Substitutions in an antibody Fv against the BAZ1A bromodomain

The target is the bromodomain of human BAZ1A: GGVHELSAFEQLVVELVRHDDSWPFLKLVSKIQVPDYYDIIKKPIALNIIREKVNKCEYKLASEFIDDIELMFSNCFEYNPRNTSEAKAGTRLQAFFHIQAQKL

The starting Fv, numbered sequentially along each chain: VH: QVQLQESGPGLVKPSQTLSLTCTVSGGSIDSGYSWHWIRQHPGKGLEWIGSIRYSGKTDYNPSLKSLVTISADTSKNQFSLKLSSVTAADTAVYYCARGPYRSDWHYYMDVWGQGTTVTVSS VL: DIQMTQSPSSVSASVGDRVTITCKASQSISSYVAWYQQKPGKAPEPLIYSASYLYSGVPSRFSGSGSGTDFTLTISSLQPEDFATYYCQQANSFPLTFGQGTKLEIK

Backbone model:
């Protein structure tokens, strides 16, 4: 998109990173610490990767940016049972994201 | 942006298998969403048939479970419904829809196809 | 299965009227309700998710409220384009289920 869209994507990613519930999503899940993760999750993604894609202007449409963030949450929910700290953090951060995304 | 379009035969004979396809454009079927089939009987409300997640996992309405198969073809960016042993009671408008995946499996349909009418008649 | 019962089944109203449609769940579903608008010959269109959140592009005259078992959709000042059938949907558990619909007609 244009310069204004990229600035909006950057602002939204910054708000997600600053949110208290961002901790499960900052970086890719460690293979060493969670060996089975990549057997279950085939399209891994995290906030640091999304932020880098924004900085490199890799998103041509707002929908591509939104899809990556939704994938990040979907991976969390697919891997983690609903009563885990990770899934609860994801639920709260996703709700925050949906409010912020209305501004796009 | 994301658009869904149903296709398939409009007339099916009793006891045959109803086969419908939903083509997704403006987005990818292997994005982190769920993909649903819903039907609407003449003059009646909406009935959820089932869904397939981006991961390939399926969930079916228990009332139809033994009769329904939902599958996805990522290479064609399509997902499909097969409903076996149809009767006149399966006459309906069939919709495909997209739902965001939620932690508690709370699916709201945020994009719908336009619907396709299927009549089951001899 | 969770049953969703809408009332009224139909309502006749005039442009400018305030209309309230209710939806009752057979068991608690927290706030996990969506509302859809359907015009004749067309697919349902999403209005509200999680009981009270409007989708982008939905006019602000639409609002939703409720939790537990009792939910409402309110149109604060009817416009000509609002005459349609409205459905609630519970999203608490599978199978996903819809209310039977409320038809809103011009008086």
């Amino acid at each position: 998109g244009g310069v204004h869209e990229l600035s909006a994507f950057e602002q939204l990613v910054v708000e997600l990173v600053r949110h208290d519930d961002s901790w499960p999503f900052l970086k890719l899940v460690s293979k060493i610490q969670v060996p089975d993760y990549y057997d279950i999750i085939k399209k891994p993604i995290a906030l640091n990767i999304i932020r880098e894609k924004v900085n490199k202007c890799e998103y041509k449409l707002a929908s591509e940016f939104i899809d990556d963030i939704e994938l990040m949450f979907s991976n969390c929910f697919e891997y983690n049972p609903r009563n885990t700290s990770e899934a609860k953090a994801g639920t709260r951060l996703q709700a925050f994201f949906h409010i912020q995304a209305q501004k796009l | 942006q994301v658009q869904l379009q149903e296709s398939g035969p409009g007339l099916v004979k009793p006891s045959q298998t109803l086969s419908l396809t939903c083509t997704v454009s403006g987005g990818s079927i292997d994005s982190g969403y769920s993909w649903h089939w819903i039907r609407q009987h003449p003059g009646k409300g909406l009935e959820w048939i089932g869904s397939i997640r981006y991961s390939g996992k399926t969930d079916y309405n228990p009332s139809l479970k033994s009769l329904v198969t939902i599958s996805a073809d990522t290479s064609k960016n399509q997902f499909s419904l097969k409903l076996s042993s149809v009767t006149a009671a399966d006459t309906a408008v069939y919709y495909c829809a997209r739902g965001p995946y939620r932690s508690d499996w709370h699916y709201y349909m945020d994009v719908w196809g336009q619907g396709t009418t299927v009549t089951v008649s001899s | 299965d969770i049953q969703m019962t809408q009332s009224p089944s139909s309502v006749s109203a005039s442009v400018g009227d305030r209309v309230t449609i209710t939806c009752k769940a057979s068991q608690s579903i927290s706030s996990y309700v969506a509302w859809y608008q359907q015009k004749p010959g067309k697919a349902p269109e999403p209005l509200i998710y999680s009981a009270s959140y409007l989708y982008s592009g939905v006019p602000s005259r639409f609002s939703g409220s409720g939790s537990g078992t009792d939910f409402t959709l309110t149109i604060s000042s009817l416009q000509p384009e609002d005459f349609a059938t409205y459905y609630c949907q519970q999203a608490n558990s599978f199978p996903l289920t819809f209310g039977q619909g409320t038809k809103l007609e011009i008086k």

All structures and outcomes here are computed rather than measured, and real binding may differ.

What happens with heavy Gly32 to Phe, Tyr54 to Asp, Lys57 to Arg and Ser103 to Met? In the starting parent, the Gly32 backbone hydrogen-bonds to target Ser74, and Tyr54 lies against target Leu71 while hydrogen-bonding to target Ser74 and Asn75. Lys57 forms a salt bridge with target Glu78, and Ser103 touches target Phe77 and hydrogen-bonds to target Thr91.

Result: The design scores far below the parent and is dropped. It has no reliable pose, though crowding at heavy 32 or loss of the tyrosine ring could be responsible.

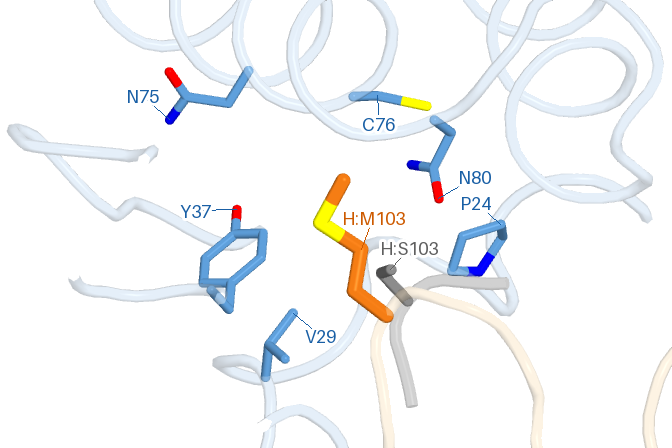
Heavy Ser103 to Met, with the parent overlaid on the new pose, shows the old side chain in gray, the new in orange and target residues including Tyr37, Asn75 and Asn80 in blue. These views use one predicted model apiece and draw its polar contacts as dashes; the text counts only contacts that most of the models share.

How do heavy Arg53 to Tyr, Lys57 to Arg, Arg102 to Thr and Ser103 to Ala fare with light Ser50 to Asp? Heavy Arg53 and Lys57 both pair with target Glu78, heavy Arg102 hydrogen-bonds to target His98, and heavy Ser103 meets target Phe77 and Thr91. Light Ser50 has no lasting contact.

Result: The combination is predicted to be slightly beneficial and becomes the parent. Heavy Arg57 keeps its salt bridge, while heavy Tyr53 has no consistent partner. Heavy Thr102 grazes target Phe77 and Gln94, and heavy Ala103 rests on that Phe77. Heavy Pro100 now meets target His98, and light Tyr53 meets target Ile99. This packing may offset the lost polar bonds, but no single substitution can be credited.

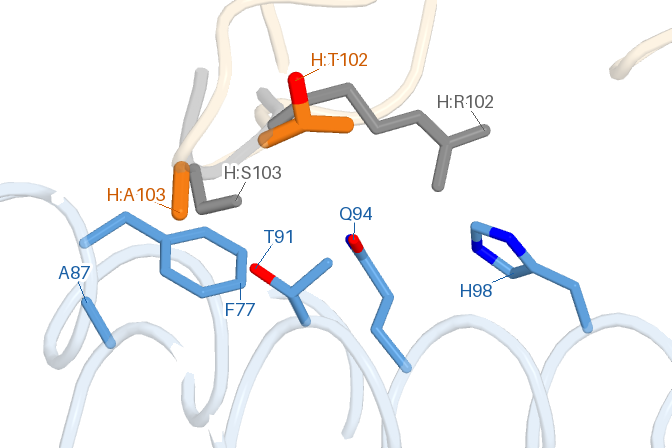
Heavy Ser103 to Ala and Arg102 to Thr are shown with target Phe77, Thr91, Gln94 and His98.

What about heavy Ala103 to Ser with light Leu96 to Trp? The alanine, in CDR-H3, sits against target Phe77, and the leucine, in CDR-L3, makes no regular target contact.

Result: This pair is computed to be strongly unfavorable, so the parent stays. The pose is uncertain, and contacts cannot explain the loss.

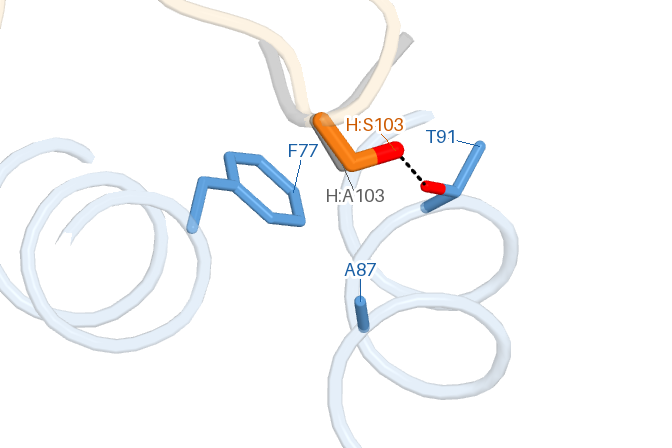
Heavy Ala103 to Ser is shown with target Phe77, Ala87 and Thr91.

What follows from heavy Ala103 to Ser and His106 to Arg, plus light Asp50 to Ser? Of the three, only the alanine consistently touches the target, at Phe77.

Result: The design is expected to be a much weaker binder and is set aside. With no trustworthy placement of the Fv, the cause remains open.

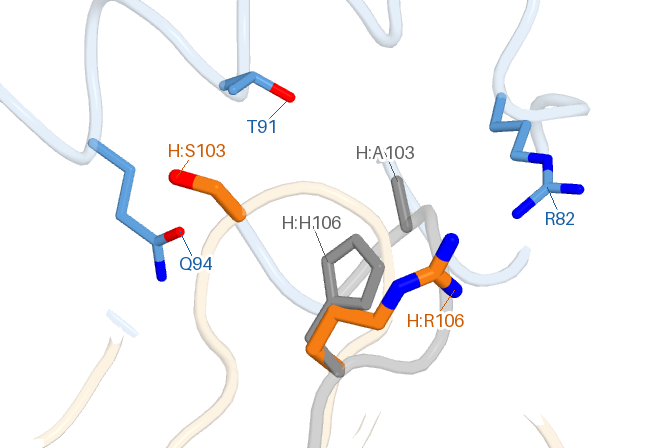
Heavy Ala103 to Ser and His106 to Arg appear with target Arg82, Thr91 and Gln94, the parent overlaid on the new pose.

How does heavy Ala103 to Ser do alongside heavy Asp104 to Gly? Ala103 leans on target Phe77, and Asp104 just brushes target Arg82.

Result: Together they are predicted to destabilize the complex greatly, and neither is kept. No dependable pose emerges. Glycine might make CDR-H3 too flexible, but its effect is not isolated.

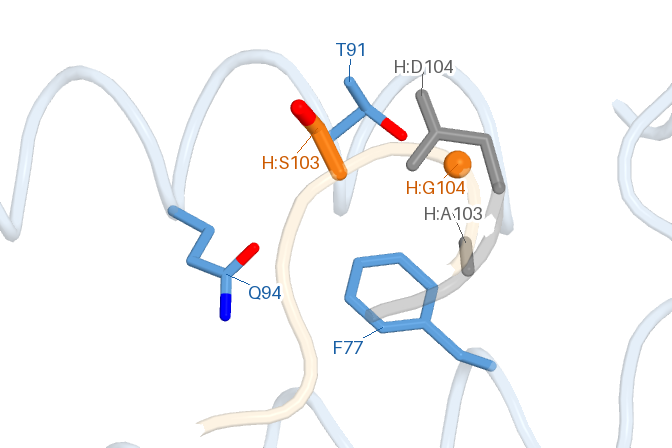
Heavy Ala103 to Ser and Asp104 to Gly appear with target Phe77, Thr91 and Gln94, the parent overlaid on the new pose.

What if heavy Ala103 to Ser comes with light Tyr55 to Gln? The alanine contacts target Phe77, while the tyrosine, in CDR-L2, skims target Gln102.

Result: The parent scores far above this design and is retained. The modelled complex is too uncertain to interpret. The serine shared with the previous three designs is a suspect, but each also carries other substitutions.

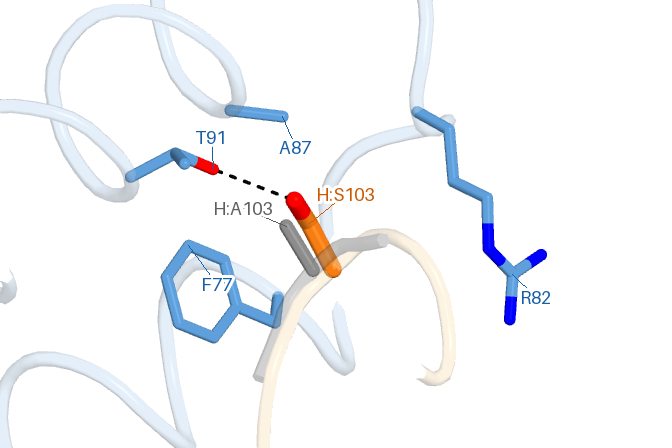
Heavy Ala103 to Ser is drawn with target Phe77, Arg82, Ala87 and Thr91.

What does heavy Trp105 to Phe do alone? This CDR-H3 tryptophan lies against target Arg82, a loop residue.

Result: The substitution is predicted to stabilize the complex, giving a new parent. Phe105 only grazes target Arg82, so added contact there is not the explanation. The smaller ring may let CDR-H3 settle more easily.

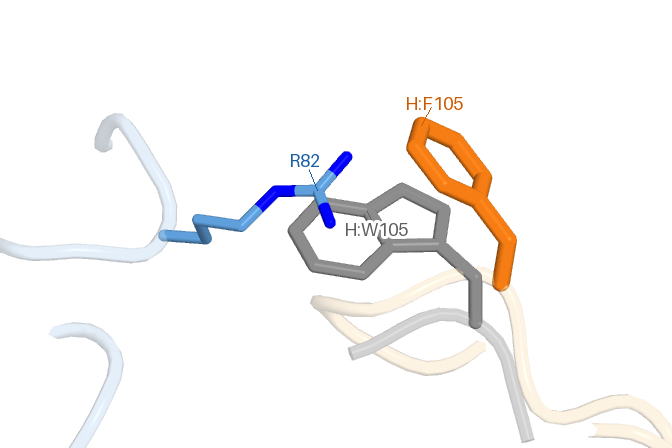
Heavy Trp105 to Phe is shown beside target Arg82.

What comes of heavy Arg57 to Lys, Ala103 to Ser and Phe105 to Trp, all starting residues restored? Arg57 pairs with target Glu78, Ala103 meets target Phe77, and Phe105 lightly touches target Arg82.

Result: The set is predicted to be highly deleterious and is discarded. Those contacts all persist, and heavy Ser103 adds a hydrogen bond to target Thr91, so contacts do not account for the drop. The tryptophan's bulk may contribute.

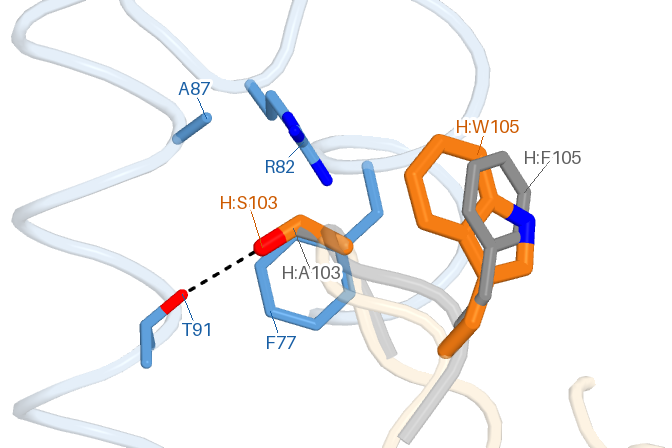
Heavy Ala103 to Ser and Phe105 to Trp are shown with target Phe77, Arg82 and Thr91.

How do heavy Ala103 to Ser and Phe105 to Trp fare with light Ser31 to Tyr? The alanine rests on target Phe77 and the phenylalanine brushes target Arg82. Light Ser31, in CDR-L1, has no stable target partner.

Result: The design scores far below the parent, which stands. Its pose is unresolved, so the contributions cannot be told apart.

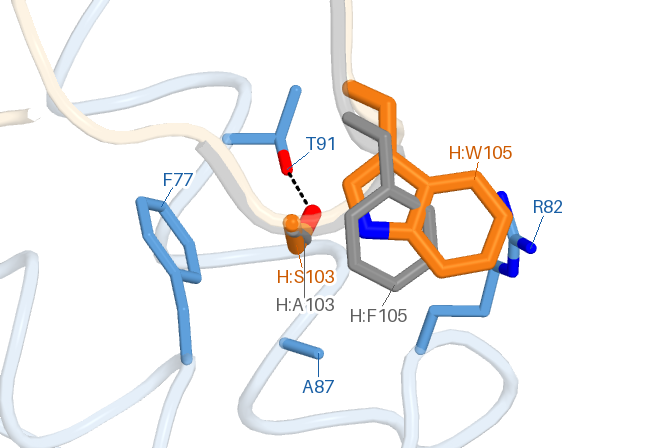
Heavy Ala103 to Ser and Phe105 to Trp are drawn with target Phe77, Arg82, Ala87 and Thr91.

What is the effect of light Asp50 to Ser by itself? This CDR-L2 aspartate makes no sustained contact with the target.

Result: Restoring the serine is computed to be favorable, and this design becomes the parent. Light Ser50 has no lasting contact either, so the reason is probably indirect, perhaps the removal of a charge that is costly to shield from water.

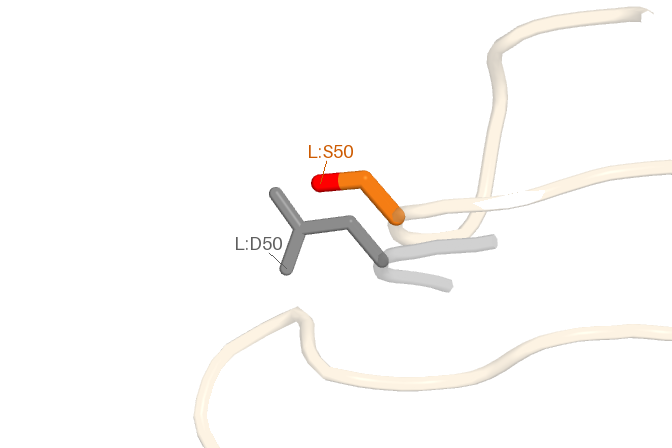
Light Asp50 to Ser is shown with no target residue near enough to draw.

What happens with heavy Ala103 to Gly and Phe105 to Trp, plus light Ser50 to Asp? Heavy Ala103 sits on target Phe77, and in this parent the other two have no regular target contact.

Result: A much weaker binder is expected, and the parent is kept. Heavy Gly103 only skims target Phe77, Arg82, Thr91 and Gln94. Heavy Trp105 lies against target Arg82, while heavy Asp104 loses its contact there. Removing the alanine's methyl group may hurt, but the design also undoes two favorable substitutions.

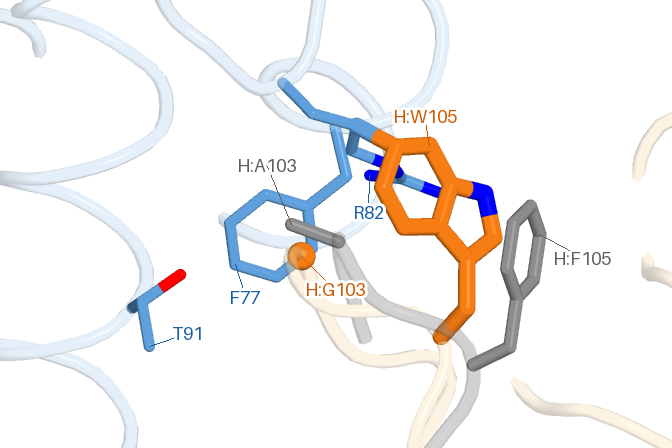
Heavy Ala103 to Gly and Phe105 to Trp appear with target Phe77, Arg82 and Thr91.

What does heavy Ala103 to Ser do on its own? The alanine's partner is again target Phe77.

Result: It is predicted to be roughly neutral, and alanine stays. Serine keeps the same contact, suggesting that either small side chain fits. The earlier losses with serine may therefore stem from the accompanying substitutions or from the different parents.

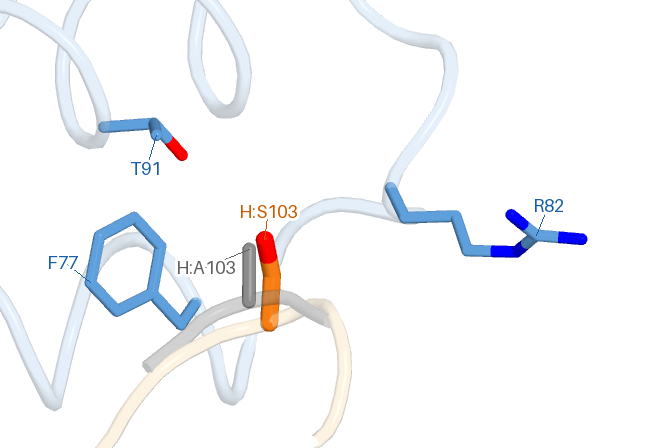
Heavy Ala103 to Ser is shown with target Phe77, Arg82 and Thr91.

What about heavy Ala103 to Ser and Phe105 to Trp with light Ser31 to Arg? Only the alanine has a steady partner, target Phe77.

Result: The design is computed to be unfavorable and is not carried forward. Heavy Ser103 touches target Phe77 and hydrogen-bonds to target Thr91, heavy Trp105 meets target Arg82, and light Arg31 finds no lasting partner. Tryptophan is a plausible cause given its earlier comparison with phenylalanine, though the new arginine may share the cost.

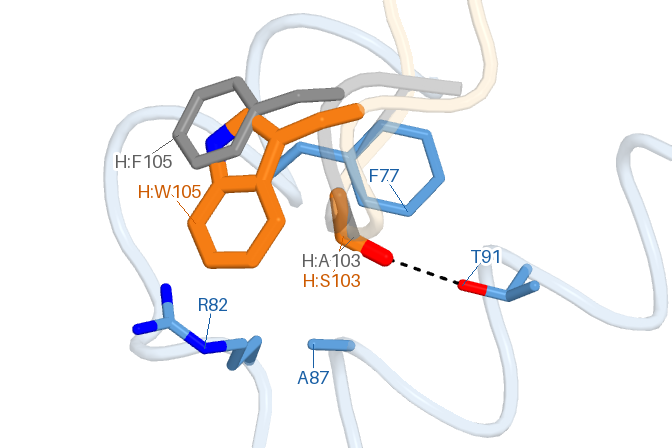
Heavy Ala103 to Ser and Phe105 to Trp appear beside target Phe77, Arg82, Ala87 and Thr91.

How does CDR-H1 respond to heavy Asp30 to Gln and Gly32 to Tyr? Asp30 forms a salt bridge with target Lys43, and the Gly32 backbone hydrogen-bonds to target Ser74.

Result: The pair is predicted to destabilize the complex severely and is dropped, with no reliable pose to inspect. Glutamine cannot form the salt bridge, and a ring replacing glycine may collide with the target helix.

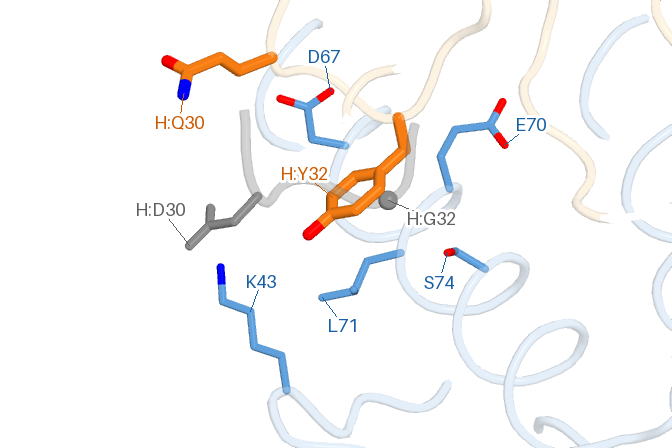
Heavy Gly32 to Tyr and Asp30 to Gln are shown with target Lys43, Asp67, Glu70, Leu71 and Ser74.

The best design overall carries heavy Arg53 to Tyr, Lys57 to Arg, Arg102 to Thr, Ser103 to Ala and Trp105 to Phe, with the starting light chain. It scores far above the start, and its interface is predicted with moderate confidence.

Its sequence: VH: QVQLQESGPGLVKPSQTLSLTCTVSGGSIDSGYSWHWIRQHPGKGLEWIGSIYYSGRTDYNPSLKSLVTISADTSKNQFSLKLSSVTAADTAVYYCARGPYTADFHYYMDVWGQGTTVTVSS VL: DIQMTQSPSSVSASVGDRVTITCKASQSISSYVAWYQQKPGKAPEPLIYSASYLYSGVPSRFSGSGSGTDFTLTISSLQPEDFATYYCQQANSFPLTFGQGTKLEIK

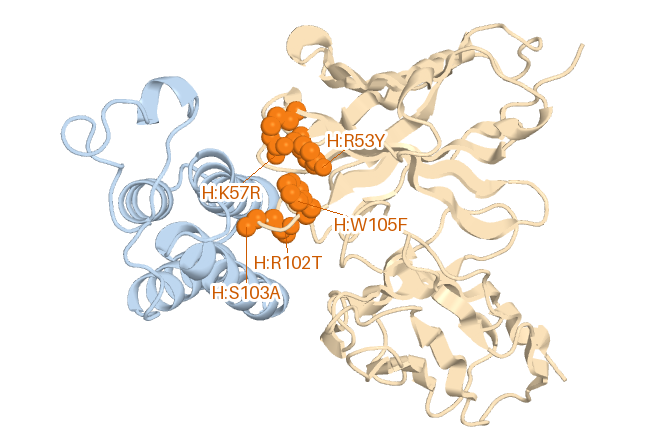
The whole final complex shows the target in pale blue, the binder in pale orange and side chains that differ from the start as orange spheres.

What does this target want from a binder? The predictions favor tyrosines that both pack and hydrogen-bond along its helical face: heavy Tyr33 at target Asp67 and Glu70, heavy Tyr54 at target Leu71, Ser74 and Asn75, and heavy Tyr101 at target Ser74, Phe77 and Glu78. Complementary polar groups flank them, with acidic heavy Asp30 at target Lys43, and basic heavy Arg57 and the heavy Ser55 hydroxyl at target Glu78. Heavy Pro100 and light Tyr49 cover target His98, light Tyr53 meets target Ile99, and heavy Asp104 lies against target Arg82. These roles come from modelled contacts rather than single substitutions.

In CDR-H3, the predictions favor a small side chain at heavy 103 against target Phe77, either alanine or, in the final background, serine. They prefer phenylalanine to tryptophan at heavy 105 and serine to aspartate at light 50, though neither adds a direct contact. Aromatic rings at heavy 32 and glycine at heavy 103 or 104 look worth avoiding, although they appear only in combinations.